Interviewer: The target is NovR, a bacterial decarboxylase: MNANVDNLRDIPSLRHQAGESEWTARVDLAAAYRLAHEYGWADSIYNHISMRVPDEPNYFLIKAHELLYNEVSASNLVKVDMTQKDVDESVHVNRPGFTLHGGLLKDRKDVNCCYHTHIPACIAVANQTDGLLPVSQTAMRFIGDIGYHDYEGITENLEERTRIASNIGDKNVLLMRNHGVVTCGKSVRDAFVRMRDIADACELQLRLQATGAKFSLPSEEVLKTYKAQRKSHDSGRGSADWPGFLRRLDQIDPSYKD

The starting binder is a nanobody: QVQLVESGGGLVQAGGSLRLSCAVSGRTGSIFSMGWFRQAPGKEREFVAGISAKGRATYVADSAKGRFTISRDNAKNSVYLQMDSLKPEDTALYYCAAGVIIWARINTDPKHYNYWGQGTQVTVSS

Backbone model:
């Protein structure tokens, strides 16, 4: 048993020590880790979800490296100064986690949550030459909003951070070839919904391709029509189901709110 | 109630050594990251050294690097600052501080520490 894990599970609640907006962000981020566990998206202790601290925009919250996703709580999240040059002295956040998440949040002021997984369907589609195709209405929501990044090894290099920033640009999804997927959001809820939807879109594409049959794709004109329609239909979307997810987590294990 | 009590200060000649102690009471001290800060007359409080809750990570300010060592004994709820090769510039009131937030790196900003001791005076004569 790792002594650091025992310490992180025994800490007192920060509910009355953190500011109200930070506490709300901590609860939402912890819930996202528990939902990732429930969806089977966790890869042992690896990968991360990160959230910018409201009111302190140079700081972000992230899972301690040594914790499993179902061990995360609002209080045991690690606070990180994204202006630090390196995390070699950190005991709780590894260099790949700091490089990817710190870099994206530092470069993108409009992004408050970065969500990274190794979902197999997303890896498989990322590895295809054409990437995600507009094979469903869900997939069409991402067309024009996906960056692609070639594999460069384990993400520890600050120079790779610059290339990741260039490849994602102002988009909200990065398909990392041979590696995984990142979604960005203005909130934890927003990044989570994007992760679920990109995973579903990639899964459907793989199922269609597995048939060996030719399949239909919409024309460029139809995609332009859909894009225009989506702009008028997307206001207020994406947050209605979050309370339901939290009620489900409360029934399973409410300790994410500790 | 959480209380921090510093001890071990005093008068020492330049080049000498002192060991400061900070006793934590009211809650188990091993749940806190701990820091030492100092304040010379007419100056702002400055970070000296910090240590994580389990003692696995430490950080020492550049002005004290190589001369000061921070440690902790969680069985005794105590934190120590070993100060060697003392200089007159080290003369200050030394404070122990405790923080409850988990940081990726030892935090040096006094605003991020929740509990403070009363301080112990260190005076280094030339």
């Amino acid at each position: 048993m790792n002594a650091n894990v025992d310490n992180l599970r025994d800490i007192p609640s920060l509910r009355h020590q953190a500011g109200e907006s930070e506490w709300t962000a901590r609860v939402d981020l912890a819930a996202a880790y528990r939902l990732a566990h429930e969806y089977g998206w966790a890869d042992s202790i690896y990968n991360h979800i990160s959230m910018r601290v409201p009111d302190e925009p140079n700081y972000f919250l992230i899972k301690a490296h040594e914790l499993l996703y179902n061990e995360v709580s609002a209080s045991n999240l690690v606070k990180v100064d994204m202006t630090q040059k390196d995390v070699d002295e950190s005991v709780h956040v590894n260099r790949p986690g700091f490089t990817l998440h710190g870099g994206l949040l530092k470069d993108r002021k409009d992004v408050n949550c970065c969500y990274h997984t190794h979902i197999p369907a997303c890896i498989a589609v990322a590895n295809q030459t054409d990437g995600l195709l507009p094979v469903s209405q869900t997939a069409m929501r991402f067309i024009g909003d996906i960056g692609y990044h070639d594999y460069e090894g384990i993400t520890e290099n600050l120079e790779e951070r610059t290339r990741i920033a260039s490849n994602i640009g102002d988009k909200n999804v990065l398909l990392m070839r041979n590696h995984g997927v990142v979604t960005c959001g203005k909130s934890v809820r927003d990044a989570f919904v994007r992760m679920r939807d990109i995973a579903d879109a990639c899964e459907l594409q793989l199922r269609l391709q597995a048939t060996g049959a030719k399949f239909s794709l919409p024309s460029e004109e139809v995609l332009k029509t859909y894009k225009a329609q989506r702009k008028s239909h997307d206001s207020g979307r994406g947050s209605a189901d979050w309370p339901g997810f939290l009620r489900r987590l409360d029934q399973i294990d409410p300790s994410y709110k500790d | 109630q959480v209380q921090l009590v510093e001890s071990g200060g005093g008068l020492v000649q330049a080049g000498g050594s002192l060991r400061l102690s900070c006793a934590v009471s009211g809650r188990t001290g091993s749940i806190f990251s701990m820091g030492w800060f100092r304040q010379a007359p007419g100056k702002e409080r400055e970070f000296v050294a910090g240590i994580s809750a389990k003692g696995r990570a430490t950080y020492v300010a550049d002005s004290a690097k190589g001369r000061f060592t921070i440690s902790r004994d969680n069985a005794k709820n105590s934190v120590y600052l070993q100060m060697d090769s003392l200089k007159p510039e080290d003369t200050a009131l030394y404070y122990c501080a405790a923080g409850v937030i988990i940081w990726a790196r030892i935090n040096t900003d006094p605003k991020h520490y929740n509990y403070w001791g009363q301080g112990t005076q260190v005076t280094v004569s030339s």

How does it sit?

Designer: Mostly on CDR3. Numbering each chain sequentially, binder residues 100 to 105 run along a target strand, with I102 and A104 making backbone hydrogen bonds to target K79. All structures and binding changes here are computed, not measured. Each variant is compared with the reference, the best design so far.

Interviewer: Binder R27 touches target P12, R105 touches target Q84, and N114 and Y115 graze target Q17. Is R27Y/R105N/N114G/Y115M predicted to bind tighter, looser or the same?

Designer: About the same, so the reference stays. Y27 and N105 add hydrogen bonds to the backbone of target N7 and D81, respectively, while positions 114 and 115 let go. Gains and losses may cancel.

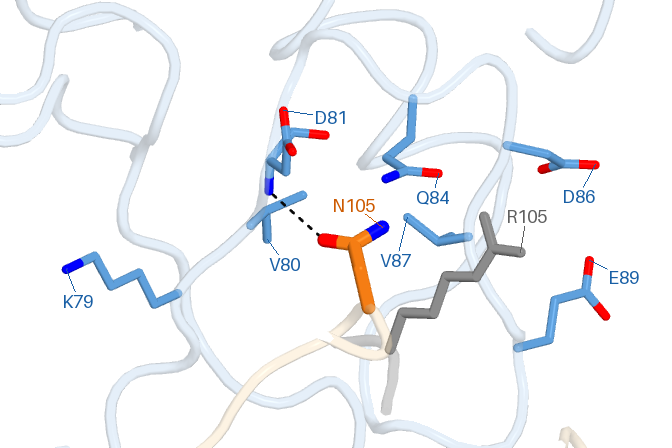
R105N near target D81 and Q84, with the old side chain gray, the new one orange and target residues blue. Each close-up shows one of several predicted models, with close polar atoms joined by dashes; the text goes by what most predictions agree on, which may be fewer bonds.

Interviewer: Binder K54 brushes target N4, and W103 lies against target Y59 and K79. Does K54H/W103N improve or worsen predicted binding?

Designer: It worsens it, and no reliable pose emerges. A small polar asparagine probably cannot replace the broad ring, though K54H may contribute.

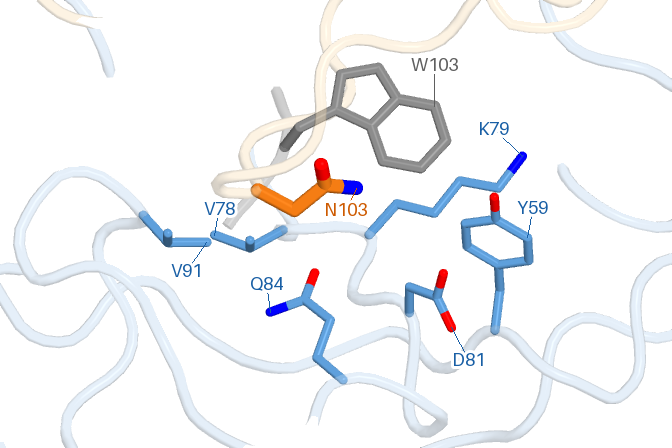
W103N beside target Y59 and K79.

Interviewer: Binder A104 touches target V80 and hydrogen-bonds to K79 and S90; N114 skims target Q17. Does A104F/N114L sacrifice predicted strength?

Designer: Yes, heavily. The placement becomes uncertain. I suspect phenylalanine is too bulky where the backbones approach so closely.

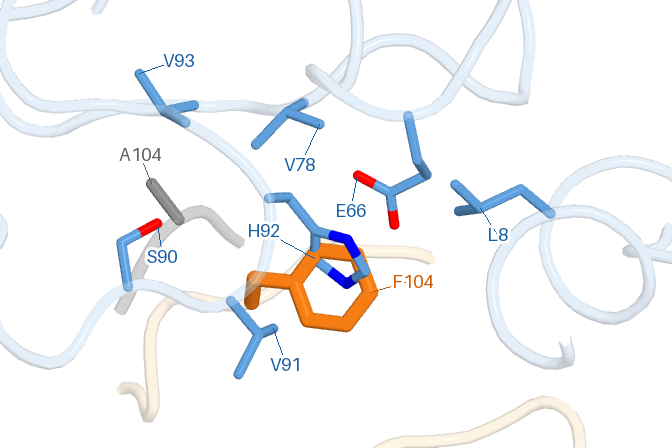
A104F overlaid on the earlier pose, near target V78, S90 and V93.

Interviewer: Binder I101 contacts target L14 and K79, and I102 nestles against target N76, V78 and H92. Would I101R/I102K help or hurt in the model?

Designer: Hurt, greatly, leaving no dependable pose. Two positive charges probably suit this partly hydrophobic surface near target K79 poorly.

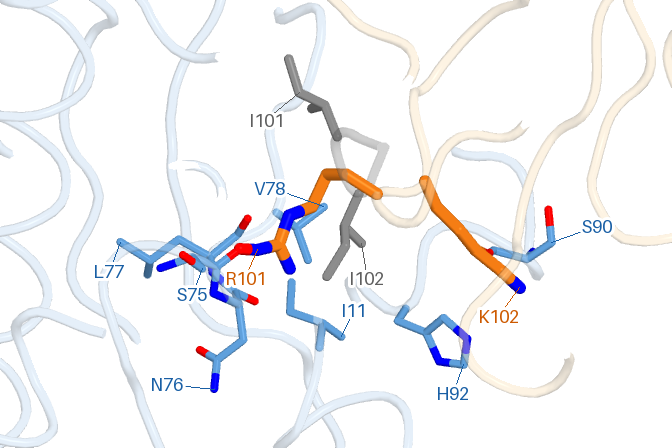
I101R/I102K near target N76, V78 and H92.

Interviewer: Besides I102 at target V78, binder S30 grazes target N7, and N114 and Y115 graze Q17. Is S30D/I102Y/N114R/Y115W expected to out-bind the reference?

Designer: No, it falls far short, without a trustworthy pose. Tyrosine may overfill isoleucine's space, but the substitutions cannot be separated.

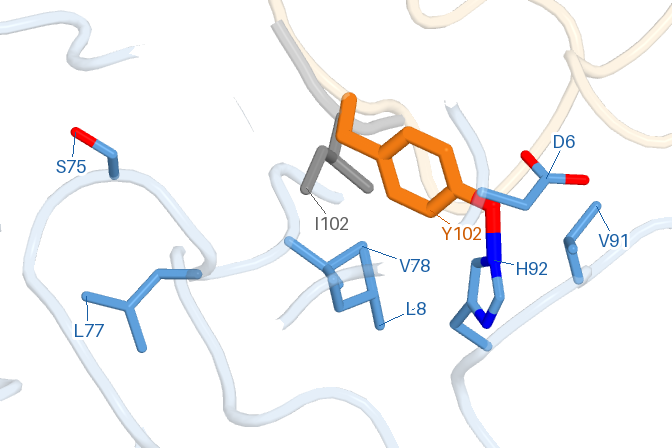
I102Y near target L77, V78 and H92.

Interviewer: Binder I31 and R56 lightly touch target P12 and V91, the binder's own Y59 has no steady contact, and R105 meets target Q84. Would I31L/R56K/Y59N/R105K leave predicted binding unaffected?

Designer: Yes, essentially, and it is set aside. L31 reaches target N7 and I11, and K105 keeps Q84. These mostly conservative changes seem to spare the central contacts.

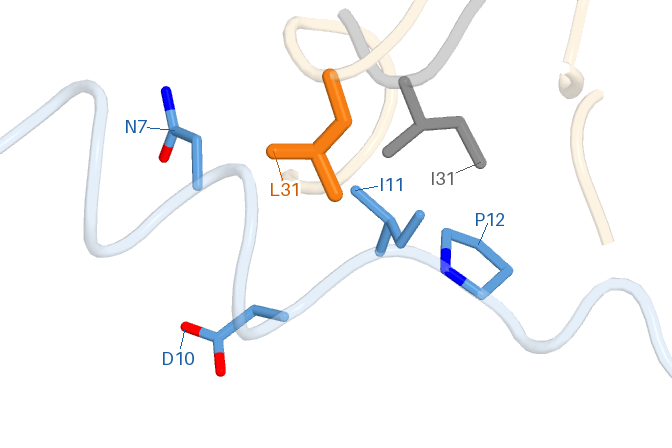
I31L near target N7, I11 and P12.

Interviewer: With binder I31 skimming target P12 and W103 against target Y59 and K79, what is the predicted verdict on I31V/W103F?

Designer: Tighter, and it becomes the reference. V31 settles against P12, and F103 keeps both partners. Binder A104 gains a backbone hydrogen bond to target V91, and N107 bonds to target Y59, though I102 loses H92. The smaller ring may seat the loop better, but V31 could share the credit.

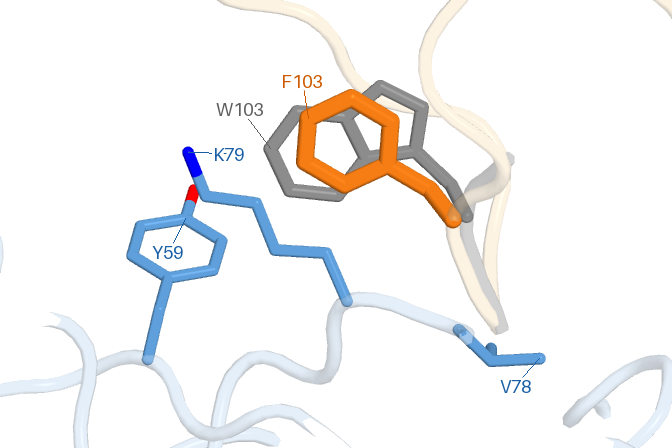
W103F beside target Y59 and K79.

Interviewer: Binder F103 now holds that spot, and Y115 hydrogen-bonds to target Q17. Does F103L/Y115S improve or worsen computed binding?

Designer: It worsens it sharply, with no credible pose. Leucine is hydrophobic but lacks a flat ring, which may matter here. Shortening Y115 could also cost.

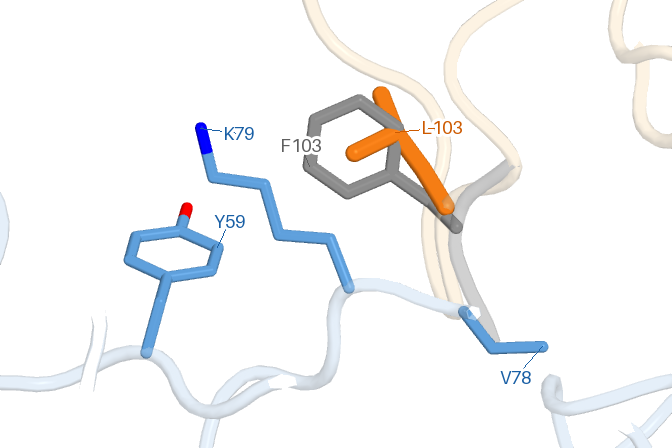
F103L beside target Y59 and K79.

Interviewer: Binder V31 rests on target P12, and I102 on target N76 and V78. Is V31T/I102N expected to sacrifice strength?

Designer: Yes, a great deal, and the pose is unresolved. Asparagine probably loses the hydrophobic fit that supports the backbone pairing with target K79.

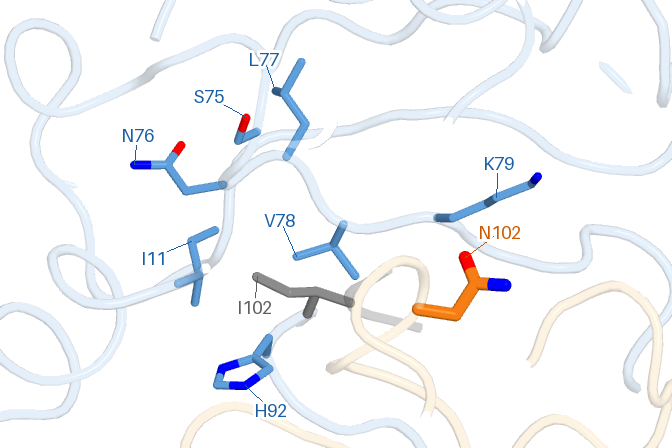
I102N overlaid on the earlier pose, near target N76, V78 and K79.

Interviewer: Binder A104 pairs with the backbone of target K79 and V91, and Y115 bonds to target Q17. Would A104R/Y115R help or hurt the modelled interaction?

Designer: Hurt, badly, with no convincing placement. Like phenylalanine, arginine may be too large at 104, although neither substitution appears alone.

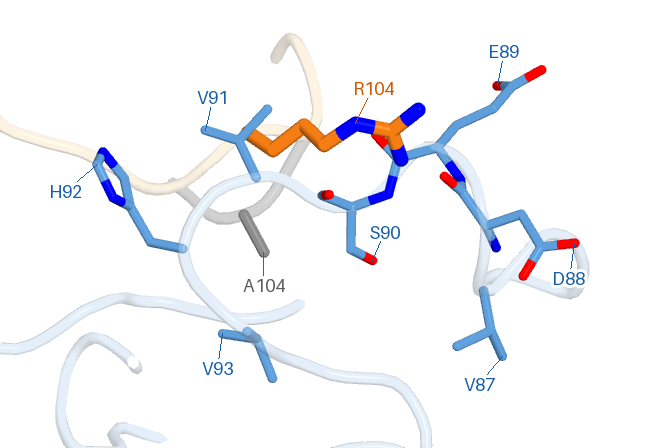
A104R overlaid on the earlier pose, near target S90, V91 and V93.

Interviewer: Binder V100 touches target L14 and Q17, R105 meets target Q84, D86 and E89, and H112 and N114 hydrogen-bond to target E56 and Q17, respectively. Can V100Y/R105Y/H112Q/N114V beat the reference in the prediction?

Designer: No, it falls short. The binder shifts. Y100 reaches target K79, Q112 still bonds to E56 and V114 touches L14 and Q17, but Y105 keeps only Q84. Binder I102 also loses its backbone bond to K79, which may outweigh the new contacts.

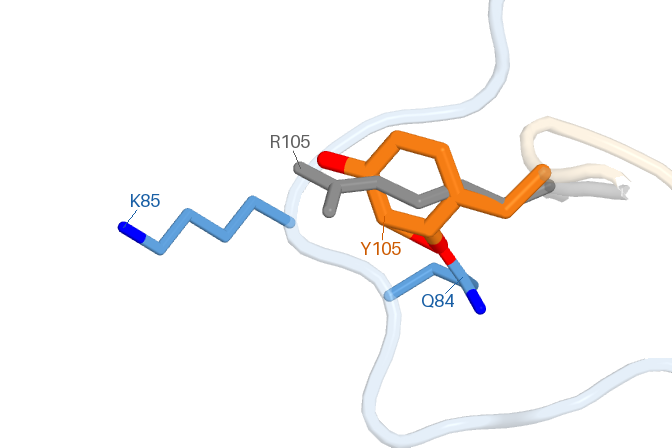
R105Y near target Q84 and K85, with the old binder overlaid on the new pose.

Interviewer: Binder F103 sits against target Y59 and K79, and R105 against Q84, D86 and E89. Would F103W/R105K leave computed binding unchanged?

Designer: No, it drops. W103 keeps the same partners, and K105 switches to a salt bridge with target D81. Hydrogen bonds to target V91, Y59 and E56 disappear. Since lysine was tolerated earlier, the larger ring is my main suspect.

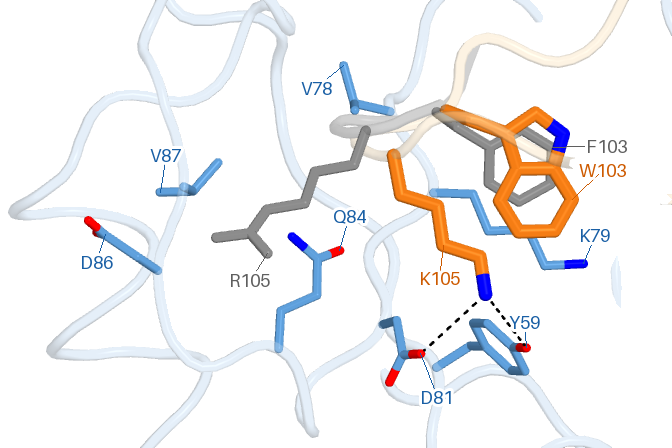
F103W/R105K near target Y59, K79, D81 and Q84.

Interviewer: Binder V31 contacts target P12, and K54 contacts target N7. Is V31T/K54N predicted to be tighter, looser or the same?

Designer: Tighter, making it the new reference. T31 keeps P12, while N54 just brushes target N4, so the contacts don't explain the gain. Tolerance of threonine does point to I102N as the problem in V31T/I102N.

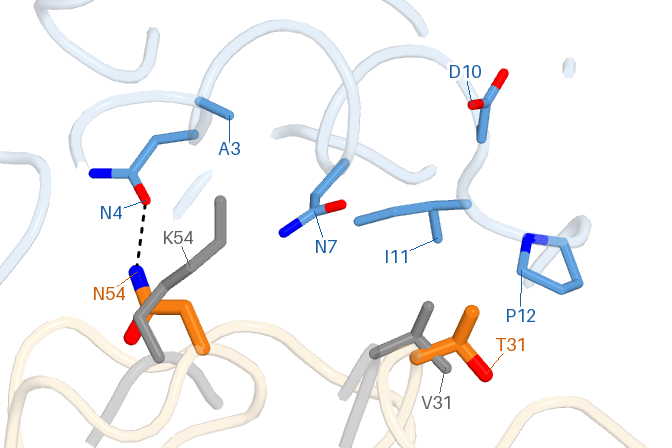
V31T/K54N near target N4, N7 and P12.

Interviewer: Binder T31 touches target P12, and F32 and A53 have no steady partners. R105 contacts target Q84, E89 and S90 and forms a salt bridge with D86. Does T31I/F32E/A53G/R105K improve or worsen predicted binding?

Designer: It improves it and is carried forward. The pose shifts, and K105 forms salt bridges with both D86 and E89. Binder S30 takes over target P12, and A104 gains target S90 and V93 while losing its V91 bond. Lysine suits this acidic loop, but earlier variants containing it brought no gain, so the other substitutions may help position it without steadily touching the target.

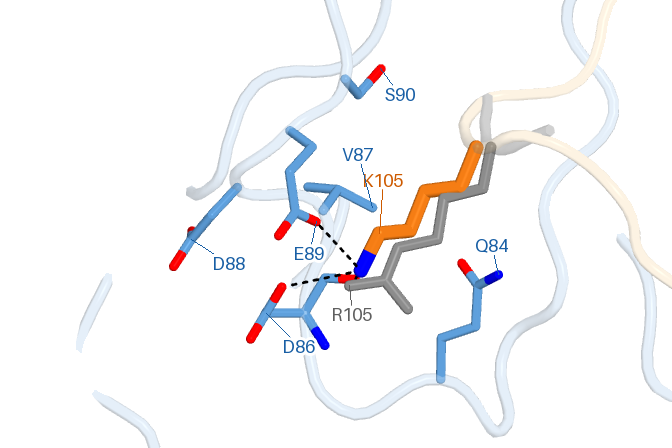
R105K near target Q84, D86 and E89.

Interviewer: Binder N107 hydrogen-bonds to target Y59, and Y115 to target Q17. Does N107H/Y115P sacrifice modelled strength?

Designer: Yes, severely, and no pose is reliable. Both bonds are at risk, and proline may distort the base of CDR3.

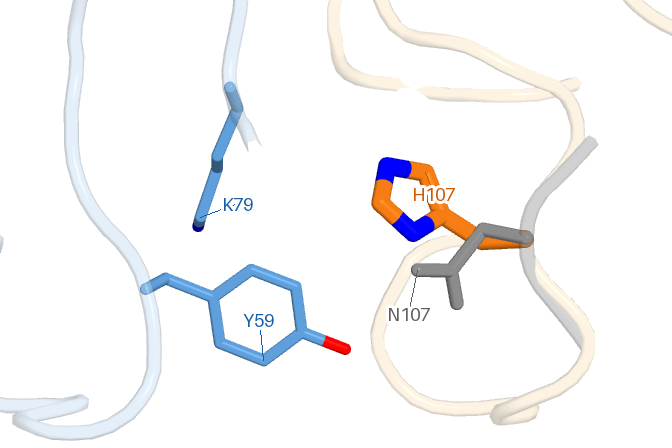
N107H overlaid on the earlier pose, near target Y59 and K79.

Interviewer: Binder V100 lies against target L14 and Q17, while D109 has no steady contact. Is V100L/D109P expected to help or hurt?

Designer: Hurt, by a wide margin. L100 keeps only Q17, and P109 grazes target Y59. Binder K105 loses its bonds to target D86, and N107 its bond to Y59. Such scattered losses suggest that either substitution may reshape the loop.

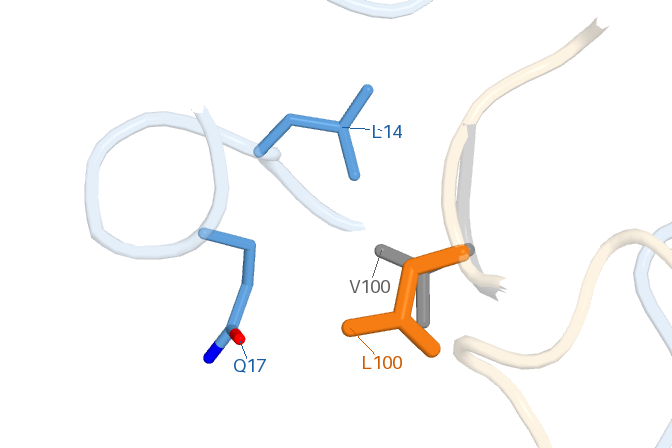
V100L beside target L14 and Q17.

Interviewer: Which design is best overall?

Designer: The one carrying F32E/A53G/K54N/W103F/R105K, with position 31 back at isoleucine. It has a confidently modelled interface and is predicted to bind far better than the start: QVQLVESGGGLVQAGGSLRLSCAVSGRTGSIESMGWFRQAPGKEREFVAGISGNGRATYVADSAKGRFTISRDNAKNSVYLQMDSLKPEDTALYYCAAGVIIFAKINTDPKHYNYWGQGTQVTVSS

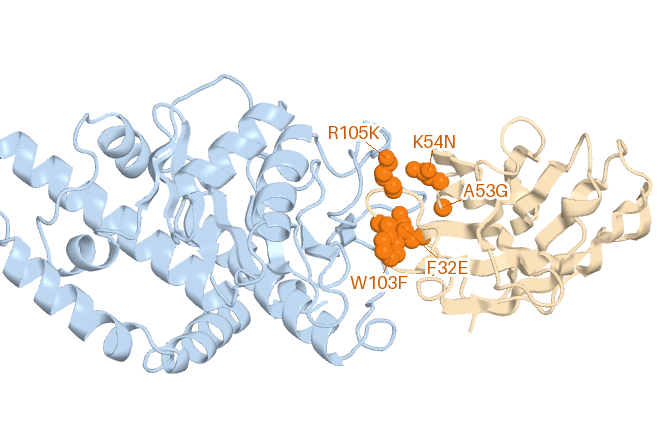
The final complex, with the target pale blue, the binder pale orange and side chains that differ from the start as orange spheres.

Interviewer: What does this target want from a binder?

Designer: The predictions favor a CDR3 that pairs with the backbone of target K79 through binder positions 102 and 104. They favor branched hydrophobic side chains in V100, I101 and I102, a compact aromatic ring at 103 and a small alanine at 104. A well-placed lysine at 105 suits target D86 and E89, while binder N107, K111, H112 and Y115 supply polar contacts to target Y59, E56 and Q17. Position 31 is more forgiving.

Though drawn from combined substitutions, the predictions argue against charge at 101 and 102, polar or aromatic replacements at 102, losing the ring at 103, bulk at 104 and proline at 109 or 115.